Substitutions in an antibody Fv against a mycobacterial acyl carrier protein

The target is an acyl carrier protein from Mycobacteriaceae, with this sequence: MTSFPAVSQAVLSILRDDLNVDVTRVTPDARLVDDVGMDSVAFAVGMVAIEERLGVSLSEEELLTCETVGELQAAIAAKSTDE

The site is mostly helical. A largely hydrophobic face (Val41, Phe43, Ala44, Val45, Met47, Val48, Leu63, Leu64) is bordered by the acidic Glu51, Glu52, Glu60, Glu61 and Glu62, and by a loop running from Gly55 to Ser59.

The starting Fv is: VH: QVQLVQSGAEVKKPGSSVKVSCKASGGTSDVYVIGWVRQAPGQGLEWVGSVLPVIDKTNYARKFQGRVTITADKSSNIAYMELTSLRFEDTAVYYCARRDSPFLKLRLDGDSGAFAVWGQGTTVTVSS VL: QSALTQPPSASGSPGQSVTISCTGTYNDIRFTYYFSWYQQHAGKVPKLMIFEDSKRASGVPDRFSGSKSGNTASLTVSGLQAEDEADYYCSSYRSFFSPVVFGGGTKLTVL

Co-folded model of the target and the binder:
């Protein structure tokens, strides 16, 4: 999973499958805390899922500076395409 | 303050199994990791594996894969490590240690991200 | 990181500074690796001293400092005191749930 479209779909799958988020109306502008409703449990679970499913890890600082779904997708894509 | 209290010392024969418990008290967070670290006499620290109880997920060092099972009972705040097919070289002190989630209150606070709280250790002796 | 290399021993006189190194063998750009340091006095449980490369754990004196350059972490103990005599272990991790690796340990002697 090295392309941005594939990363974008994988992130939505994590939200839906691991975090039980209704993703049918989630857009890149959706805010992780205020719109998606992520709390500390969701961030911890999401971090584990990102590493397991996508083979990359974000630092705690990197993850918490993402305000929106789109920012999270971009942060993960940056790690997936850099060799 | 979180405290970790482990079960008492065990003496076992080769080929048998041991199960060590680790009870947490005083903590308020639901998101934490319990890791198991052993130390053979005169040797260094060696990570055995960890459990994330909130989703009942485990991670094991490759050396122990197939012989170790780590579990957690969230309702009692007890974690367990079971090691099977014991060998003489499994003689060690087995520690549990706790690492809180770095996402508590959605801030990077405290000693999160490392094993800040340790149990007193459980001596497991494998002898004939 | 699959292995962490520490010198087996280090020493210094009271008041001096001592630096203990910890070198990893692998750096994958897909991951950010963090280092932590643990102190263990003889017969005692390990105590967290440094986490996230350079952050001091609660209650740890500021004469203990940590740093990282590439795959090498360093623990510096300044103003060395007799009670600093202990074993010191580095550890590497990617996240709070990732696999953890410990170095072989460094016995620090205060002469």
């Amino acid at each position: 999973m090295t392309s941005f479209p594939a990363v974008s779909q994988a992130v939505l799958s994590i939200l839906r499958d691991d975090l039980n988020v209704d993703v049918t109306r989630v857009t890149p502008d959706a805010r992780l805390v205020d719109d998606v409703g992520m709390d500390s449990v969701a961030f911890a679970v999401g971090m584990v899922a990102i590493e397991e499913r996508l083979g990359v890890s974000l630092s705690e600082e990197e993850l918490l500076t993402c305000e929106t779904v789109g920012e999270l997708q971009a942060a993960i894509a940056a790690k997936s395409t850099d060799e | 303050q979180v405290q970790l209290v482990q079960s008492g010392a065990e003496v076992k024969k080769p080929g048998s199994s041991v199960k060590v418990s680790c009870k947490a008290s005083g903590g308020t967070s639901d998101v934490y990791v319990i890791g198991w670290v052993r130390q053979a006499p005169g040797q260094g620290l060696e990570w055995v594996g960890s459990v994330l109880p909130v989703i009942d997920k485990t991670n094991y060092a490759r050396k122990f894969q197939g012989r170790v099972t780590i579990t957690a009972d969230k309702s009692s705040n007890i974690a367990y490590m079971e090691l099977t097919s014991l060998r003489f070289e499994d003689t060690a002190v087995y520690y549990c240690a706790r690492r809180d989630s770095p996402f508590l209150k959605l801030r990077l606070d405290g000693d999160s991200g490392a094993f800040a709280v340790w149990g007193q250790g459980t001596t497991v002796t494998v002898s004939s | 990181q699959s292995a962490l290399t520490q010198p087996p021993s280090a020493s210094g006189s009271p008041g001096q500074s001592v630096t203990i190194s910890c070198t990893g063998t692998y750096n994958d750009i897909r991951f950010t690796y963090y280092f932590s340091w643990y102190q263990q006095h003889a017969g005692k449980v390990p105590k967290l001293m440094i986490f996230e490369d350079s952050k001091r754990a609660s209650g740890v004196p500021d004469r203990f400092s940590g740093s990282k350059s590439g795959n090498t972490a360093s623990l510096t103990v300044s103003g060395l005191q007799a009670e600093d005599e202990a074993d010191y272990y580095c550890s590497s991790y990617r996240s709070f749930f990732s696999p953890v690796v410990f170095g072989g340990g460094t016995k620090l002697t205060v002469l």

Numbering is sequential along each chain. Antibody residues are always marked heavy or light, and unmarked residues belong to the target. The structures and binding effects here are computed predictions, with no experimental measurements behind them. Each trial modifies the best design so far and is compared with it.

Trial 1 combines heavy Val31Tyr, light Ile29Leu and light Phe31Gly. The original residues touch Val41, Glu83 and the Gly55–Val56 pair, respectively. The variant is a far poorer predicted binder. It has no reliable pose, so new contacts cannot be read. Crowding at Val41 and lost packing on the loop are both plausible causes.

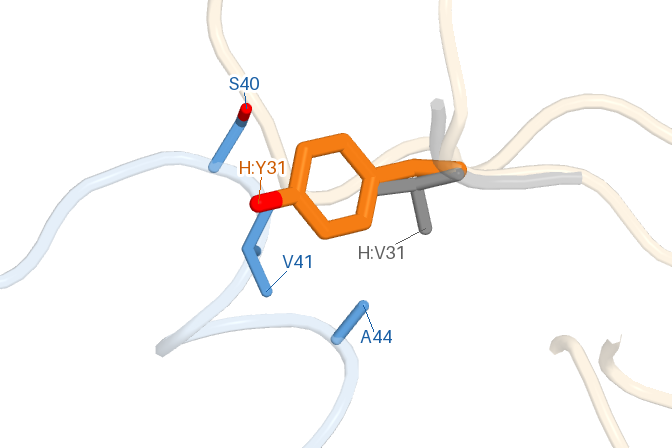
Heavy Val31Tyr is laid onto the earlier pose near Ser40, Val41 and Ala44, with the old side chain gray, the new one orange and target residues blue. These views use one predicted model apiece and draw its polar contacts as dashes; only those that persist from model to model count as bonds in the text.

Trial 2 makes heavy Pro102Arg, where the CDR-H3 proline rests against Glu60. This is predicted to be harmless, with no clear gain, and is not kept. The arginine still packs on Glu60 and adds a backbone hydrogen bond to it. Heavy Arg99 gains a salt bridge to Glu60, but light Glu52 nears the like-charged Glu61 and light Phe96 leaves Ala44, so the effects may cancel.

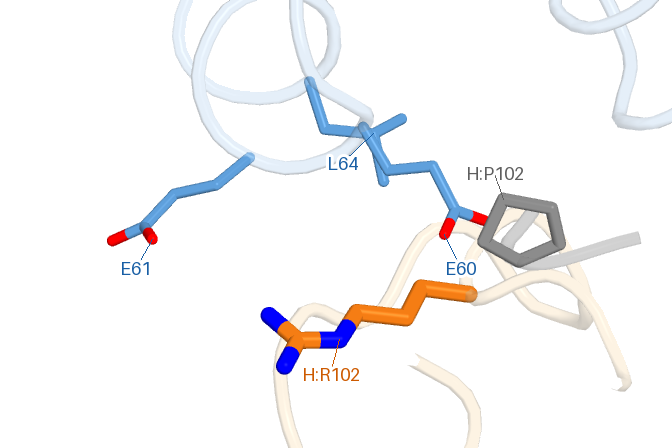
Heavy Pro102Arg is shown with Glu60, Glu61 and Leu64.

Trial 3 pairs heavy Leu106Val with light Arg30Tyr. The leucine lies on Ser40 and Phe43, while the arginine packs on Val56 and makes a backbone-to-backbone hydrogen bond with Ser57. The pair is predicted to be very harmful. No dependable pose emerges, and this trial cannot separate the two substitutions.

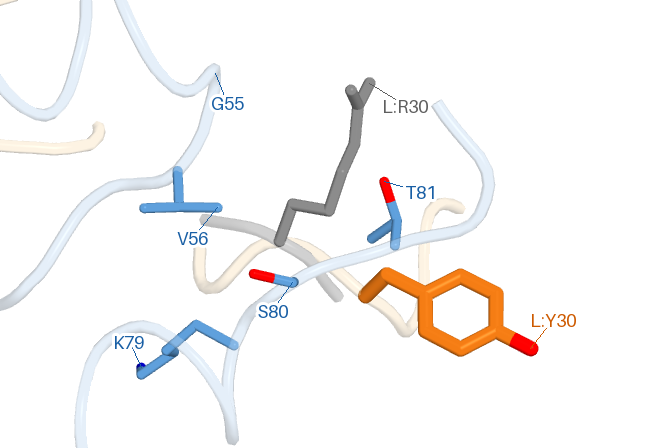
Light Arg30Tyr is shown near Gly55, Val56 and Lys79.

Trial 4 makes light Arg30Trp alone, replacing that same arginine on Val56 and Ser57. The result is a much poorer predicted binder, again without a trustworthy pose. Tryptophan can make the same backbone bond in principle, so the side chain seems to matter. A bulky ring may fit badly here, and it removes a positive charge facing an acidic target.

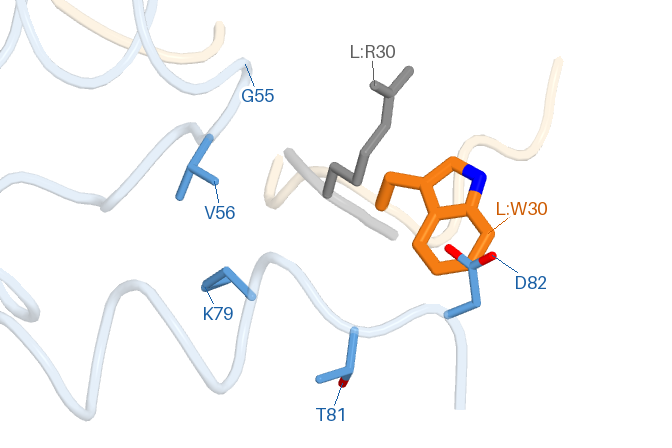
Light Arg30Trp is shown near Gly55, Val56, Lys79 and Asp82.

Trial 5 makes light Ser95His in CDR-L3, where the serine touches Met47. This gives a better predicted binder, which becomes the best design so far. Histidine keeps the Met47 contact and hydrogen bonds to Glu51, while light Thr32 gains packing on Ser59 and a hydrogen bond to Glu62. A polar ring probably suits this border between hydrophobic and acidic surface.

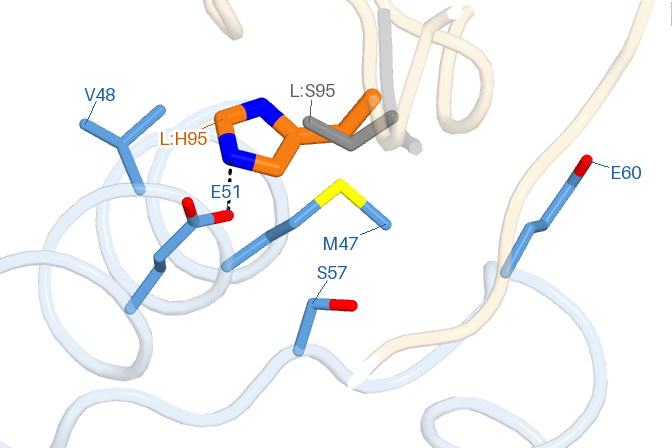
Light Ser95His is shown with Met47, Val48 and Glu51.

Trial 6 combines heavy Ile55Tyr and light Phe97Leu, whose original side chains pack on Val45 and Val48, respectively. Together they are predicted to be harmful. The tyrosine touches Val45, Val48 and Asp18, hydrogen bonding to the last, and the leucine still meets Val48. These contacts do not explain the loss.

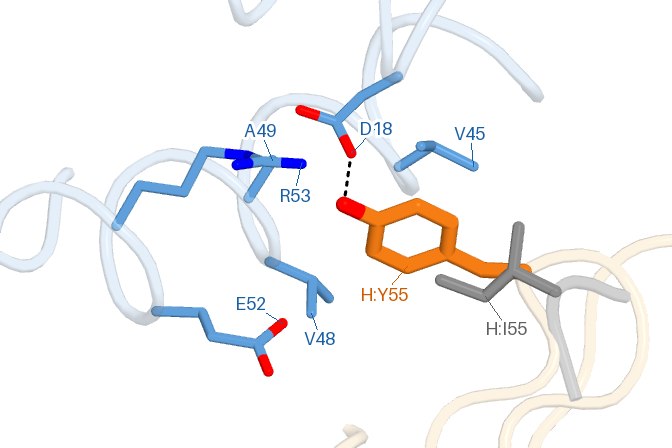
Heavy Ile55Tyr is shown with Asp18, Val45 and Val48.

In trial 7, light Arg94Ser replaces an arginine that packs against Glu51 and forms a salt bridge with it. The variant is a poorer predicted binder. Serine hydrogen bonds to Glu51 and light His95 now packs on it too, but neutral contacts apparently cannot replace the charge pair.

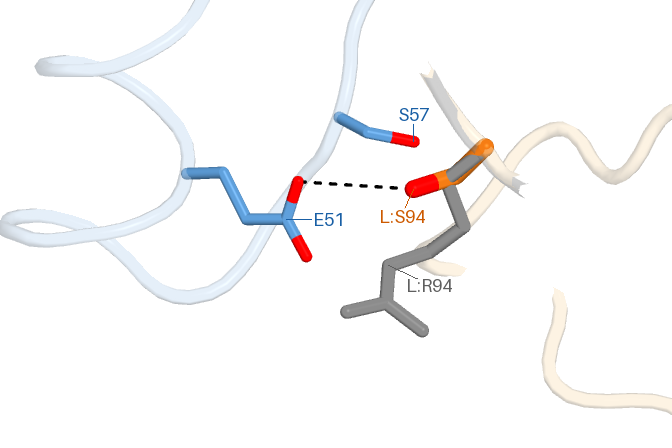
Light Arg94Ser is shown with Glu51 and Ser57.

Trial 8 changes CDR-L1 with light Arg30Gly, light Phe31Lys and light Thr32Tyr. The arginine holds Val56 and Ser57, and the phenylalanine covers Glu51, Gly55 and Val56. The threonine touches Ser59 and hydrogen bonds to Glu62, Lys79 and, through backbone, Ser57. The set is predicted to be very harmful. The pose shifts, glycine and lysine make no lasting contact, and tyrosine only grazes Glu62, Lys79 and Asp82. Light Arg94 finds a hydrogen bond to Ser57, but that seems little compensation for losing the grip on the target's loop.

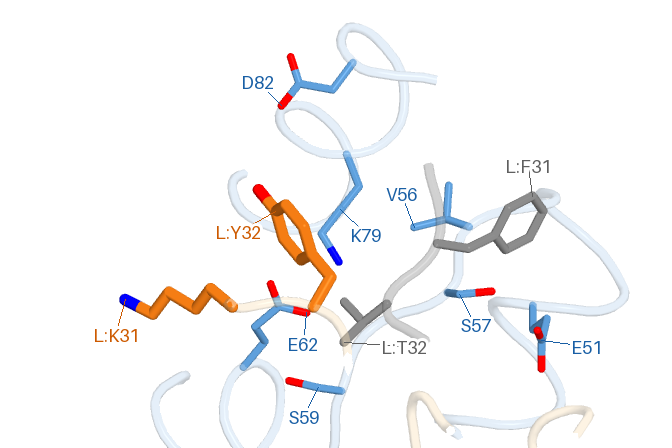
Light Thr32Tyr and light Phe31Lys are shown with Val56, Ser57, Glu62 and Lys79.

Trial 9 makes heavy Pro102Ser, light Thr32Asp and light His95Ser. These replace the proline on Glu60, the threonine bonded to Ser57, Glu62 and Lys79, and the histidine on Met47 and Glu51. A far poorer predicted binder results, with no reliable pose. Undoing trial 5 probably costs something, and aspartate may repel Glu62, though neither effect is isolated here.

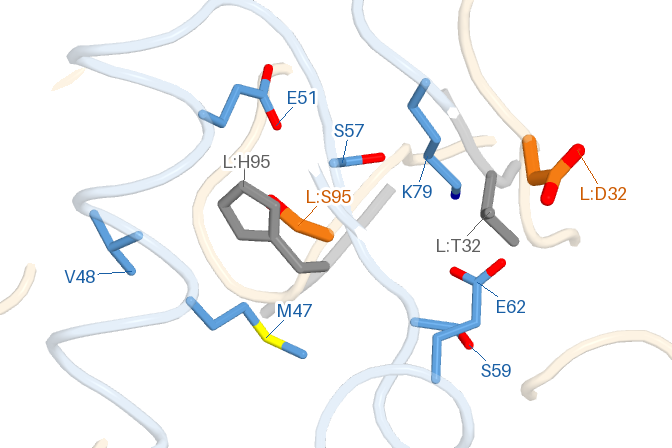
Light His95Ser and light Thr32Asp are laid onto the earlier pose near Met47, Glu51, Glu62 and Lys79.

Trial 10 combines heavy Phe103Tyr, light Arg30Lys and light Tyr34Gly. The phenylalanine nestles among Ser40, Phe43, Ala44, Met47, Glu60, Leu63 and Leu64. The arginine sits on Val56 and Ser57, and the tyrosine on Ser59. The combination is predicted to be severely harmful, and the pose becomes uncertain. A hydroxyl may be unwelcome in that mostly hydrophobic pocket, but either light-chain substitution could also be responsible.

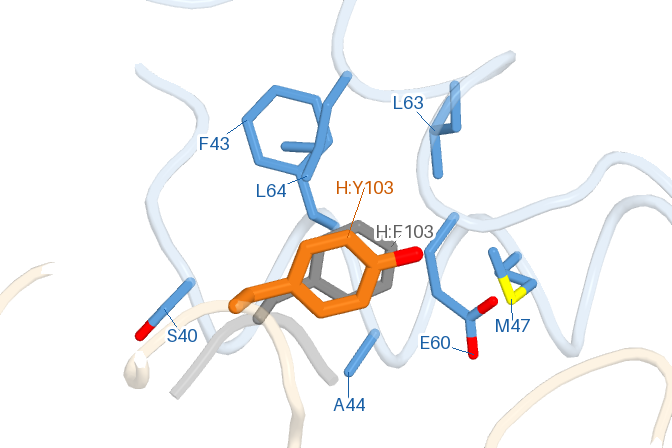
Heavy Phe103Tyr is shown among Phe43, Ala44, Met47, Leu63 and Leu64.

Trial 11 pairs heavy Pro102Arg with light Tyr34Leu, replacing residues that pack on Glu60 and Ser59, respectively. The pair is predicted to be helpful and is carried forward. The arginine packs on Glu60, makes the backbone hydrogen bond and now forms a salt bridge with Glu61, while the leucine only brushes Ser59. Heavy Val31, heavy Val54 and heavy Lys57 gain packing on Ser40, Val41 and Val48, respectively. The lysine stops packing on Glu52, and light Glu52 moves away from Glu60. Since the arginine alone made little difference in trial 2, the gain may depend on the smaller leucine, or on light His95, letting the interface settle differently.

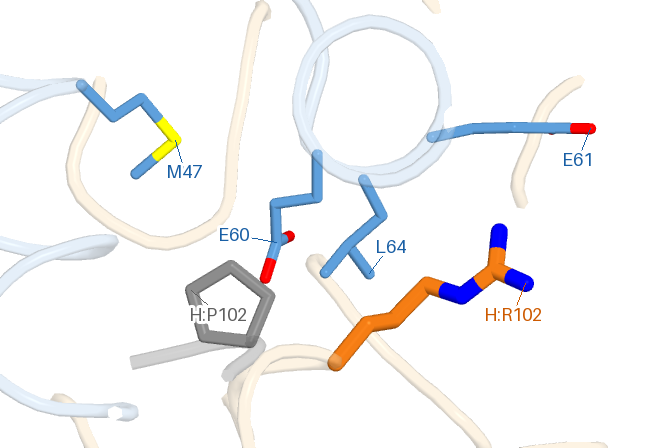
Heavy Pro102Arg is shown with Glu60, Glu61 and Leu64.

Trial 12 makes heavy Ser101Met and light Phe31Tyr. The serine hydrogen bonds to Glu60, and the phenylalanine packs on Gly55 and Val56. The variant is neither a better nor a poorer predicted binder, so it is not kept. Methionine reaches Phe43 and Ala44, and tyrosine lies on Val56 and Ser57. Lost contacts probably offset this, including the serine's bond, heavy Phe103 on Ala44 and the backbone bond from light Thr32 to Ser57.

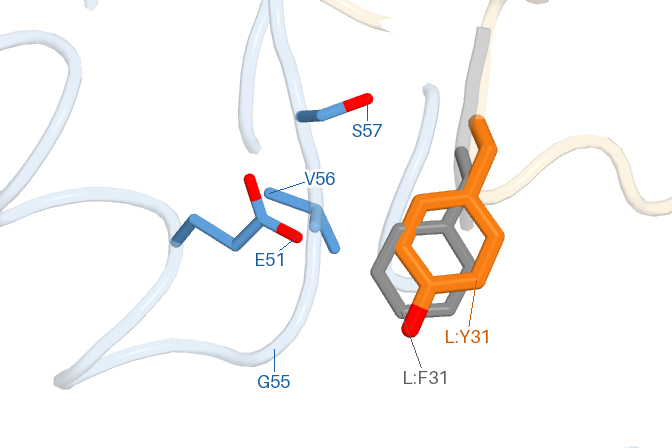
Light Phe31Tyr is shown with Gly55, Val56 and Ser57.

Trial 13 makes light Thr32Glu alone, at the threonine that hydrogen bonds to Ser57, Glu62 and Lys79. This is predicted to be strongly harmful. Those bonds disappear, the new carboxylate sits near Glu62, and heavy Lys57 leaves Val48. Repulsion and lost hydrogen bonds are the likely causes. With the aspartate and tyrosine variants, this suggests a need for a small, neutral, polar side chain.

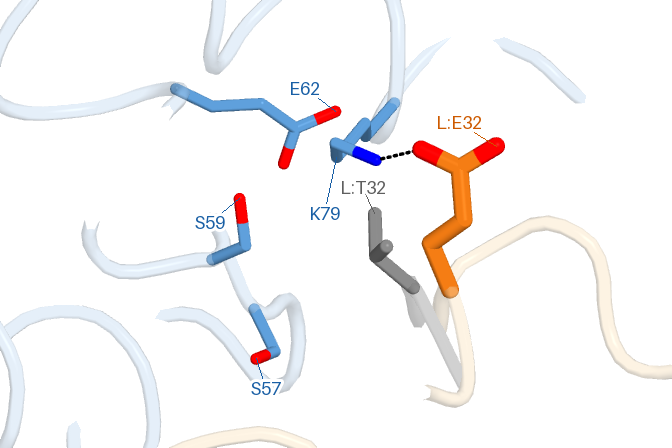
Light Thr32Glu is shown with Ser57, Ser59, Glu62 and Lys79.

Trial 14 combines heavy Arg102Lys, heavy Phe103Arg and light Arg30Asp. The original residues engage Glu60 and Glu61, the pocket around Phe43 and Met47, and the loop at Val56 and Ser57, respectively. This is a much poorer predicted binder, and no convincing pose forms. Burying a charge in the pocket and adding an acid against an acidic target could each be costly.

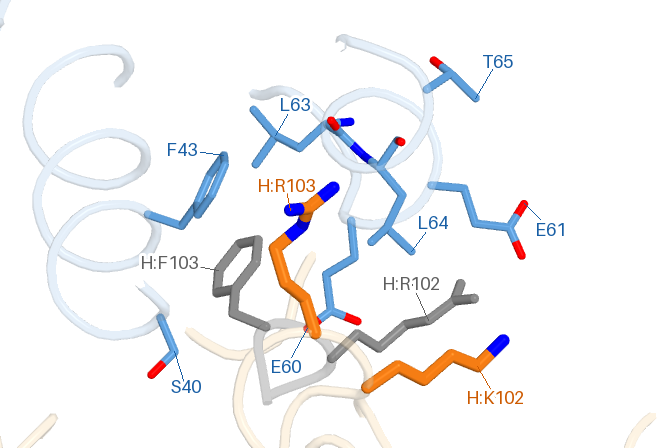
Heavy Phe103Arg and heavy Arg102Lys are shown with Phe43, Glu60, Glu61 and Leu64.

Trial 15 makes heavy Leu104Asn, heavy Leu108Ser and light Phe96Leu. Heavy Leu104 only skims Ser40, and heavy Leu108 by now has no stable contact. Light Phe96 packs on Ala44, Met47 and Glu60, with a backbone hydrogen bond to Glu60. The set is predicted to be helpful and becomes the best design so far. Asparagine and serine stay similarly detached, light Leu96 packs on Met47 and Glu60, and heavy Leu106 gains Val33. The contacts do not clearly explain the gain. Making little-used leucines polar may help, as may a smaller side chain by Met47.

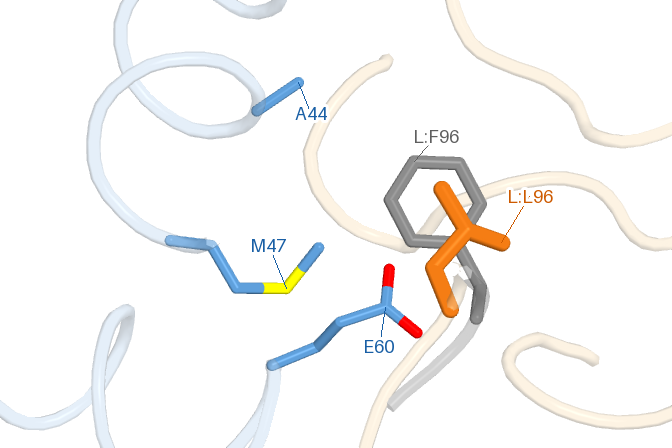
Light Phe96Leu is shown with Ala44, Met47 and Glu60.

Trial 16 pairs heavy Arg107Pro with light Glu52Asn. The arginine grazes Leu64, and the glutamate lies near the like-charged Glu61. The pair is predicted to be harmless but is not kept. Neither new residue holds a contact. Any relief of repulsion may be balanced by heavy Arg102 leaving Leu64 and heavy Leu106 leaving Val33.

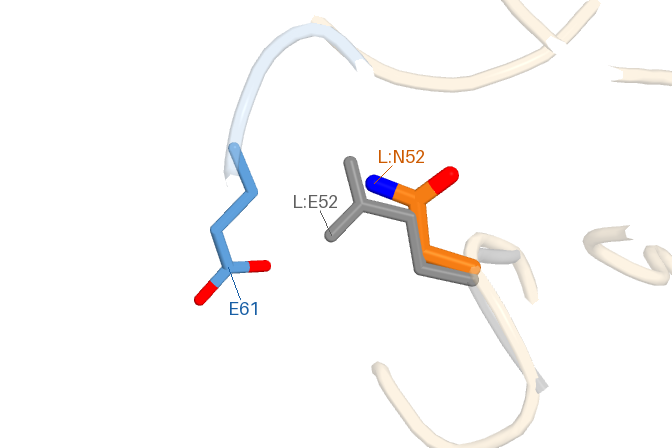
Light Glu52Asn is shown with Glu61.

Trial 17 makes heavy Leu106Lys, where the leucine packs on Val33 and Phe43. The variant is about as good a predicted binder, and the leucine stays. Lysine makes no steady contact, while heavy Arg102 trades Leu64 packing for a salt bridge with Glu61. The leucine's packing appears dispensable, which hints that the light-chain substitution mattered more in trial 3.

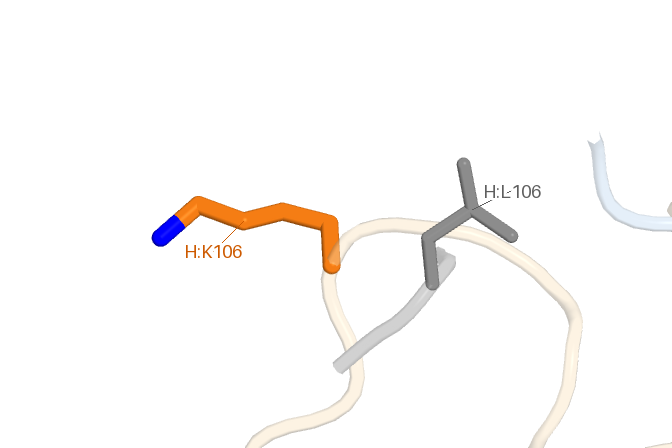
Heavy Leu106Lys is shown with the old binder laid onto the new pose and no target residue close enough to draw.

Trial 18 combines heavy Leu106Lys, heavy Arg107Pro and light Glu52Asn, replacing the residues on Val33 and Phe43, beside Leu64 and near Glu61, respectively. Together they are predicted to be harmless, with no clear benefit, and are not kept. None of the new side chains holds onto the target, suggesting that these positions are peripheral.

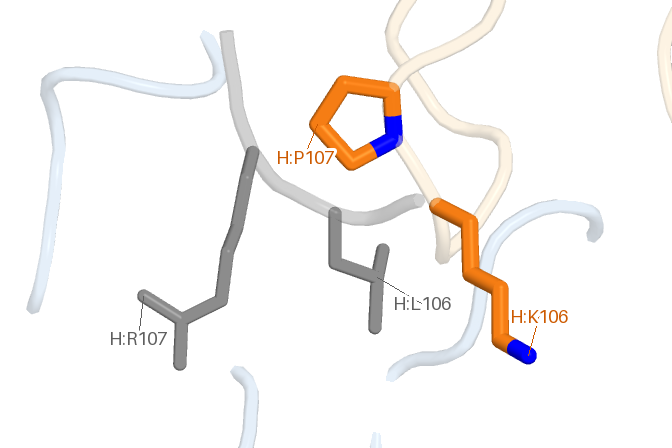
Heavy Leu106Lys and heavy Arg107Pro are shown with the old binder laid onto the new pose and no target residue close enough to draw.

The best design overall comes from trial 15. It carries heavy Pro102Arg, Leu104Asn and Leu108Ser, plus light Tyr34Leu, Ser95His and Phe96Leu. It is a far better predicted binder than the start, with a confidently modelled interface.

Its sequence is: VH: QVQLVQSGAEVKKPGSSVKVSCKASGGTSDVYVIGWVRQAPGQGLEWVGSVLPVIDKTNYARKFQGRVTITADKSSNIAYMELTSLRFEDTAVYYCARRDSRFNKLRSDGDSGAFAVWGQGTTVTVSS VL: QSALTQPPSASGSPGQSVTISCTGTYNDIRFTYLFSWYQQHAGKVPKLMIFEDSKRASGVPDRFSGSKSGNTASLTVSGLQAEDEADYYCSSYRHLFSPVVFGGGTKLTVL

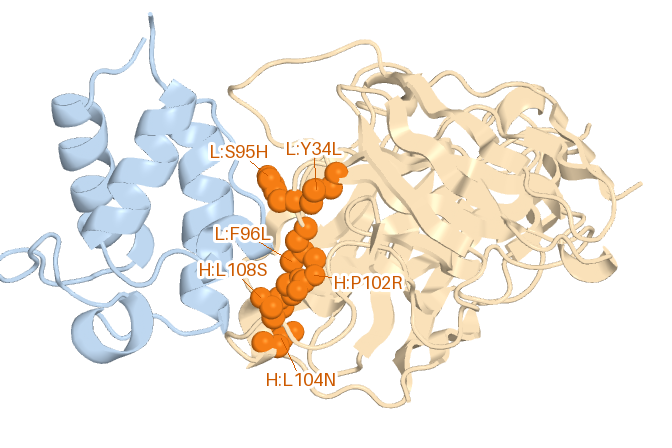
The final complex is shown with the target pale blue, the binder pale orange and the side chains that differ from the start as orange spheres.

The predictions favor a hydrophobic center with polar and positive residues around it. Heavy Phe103 fills the pocket around Phe43, Met47, Leu63 and Leu64, although it is never substituted alone. Heavy Val31, heavy Val54, heavy Ile55 and light Leu96 add aliphatic packing nearby. At Glu51, the predictions favor the charge of light Arg94 and the hydrogen-bonding ring of light His95. Heavy Arg102 at Glu60 and Glu61 is favored only in combination with other substitutions. Along the target's loop, the preference is for light Arg30, an aromatic ring at light 31, and the small hydroxyl side chain of light Thr32 between Glu62 and Lys79.

The predictions argue against an acid at light 32, a bulky ring at light 30, losing the salt bridge to Glu51 and, less directly, polar groups at heavy 103. Heavy 104, 106, 107 and 108 and light 52 appear to leave more freedom.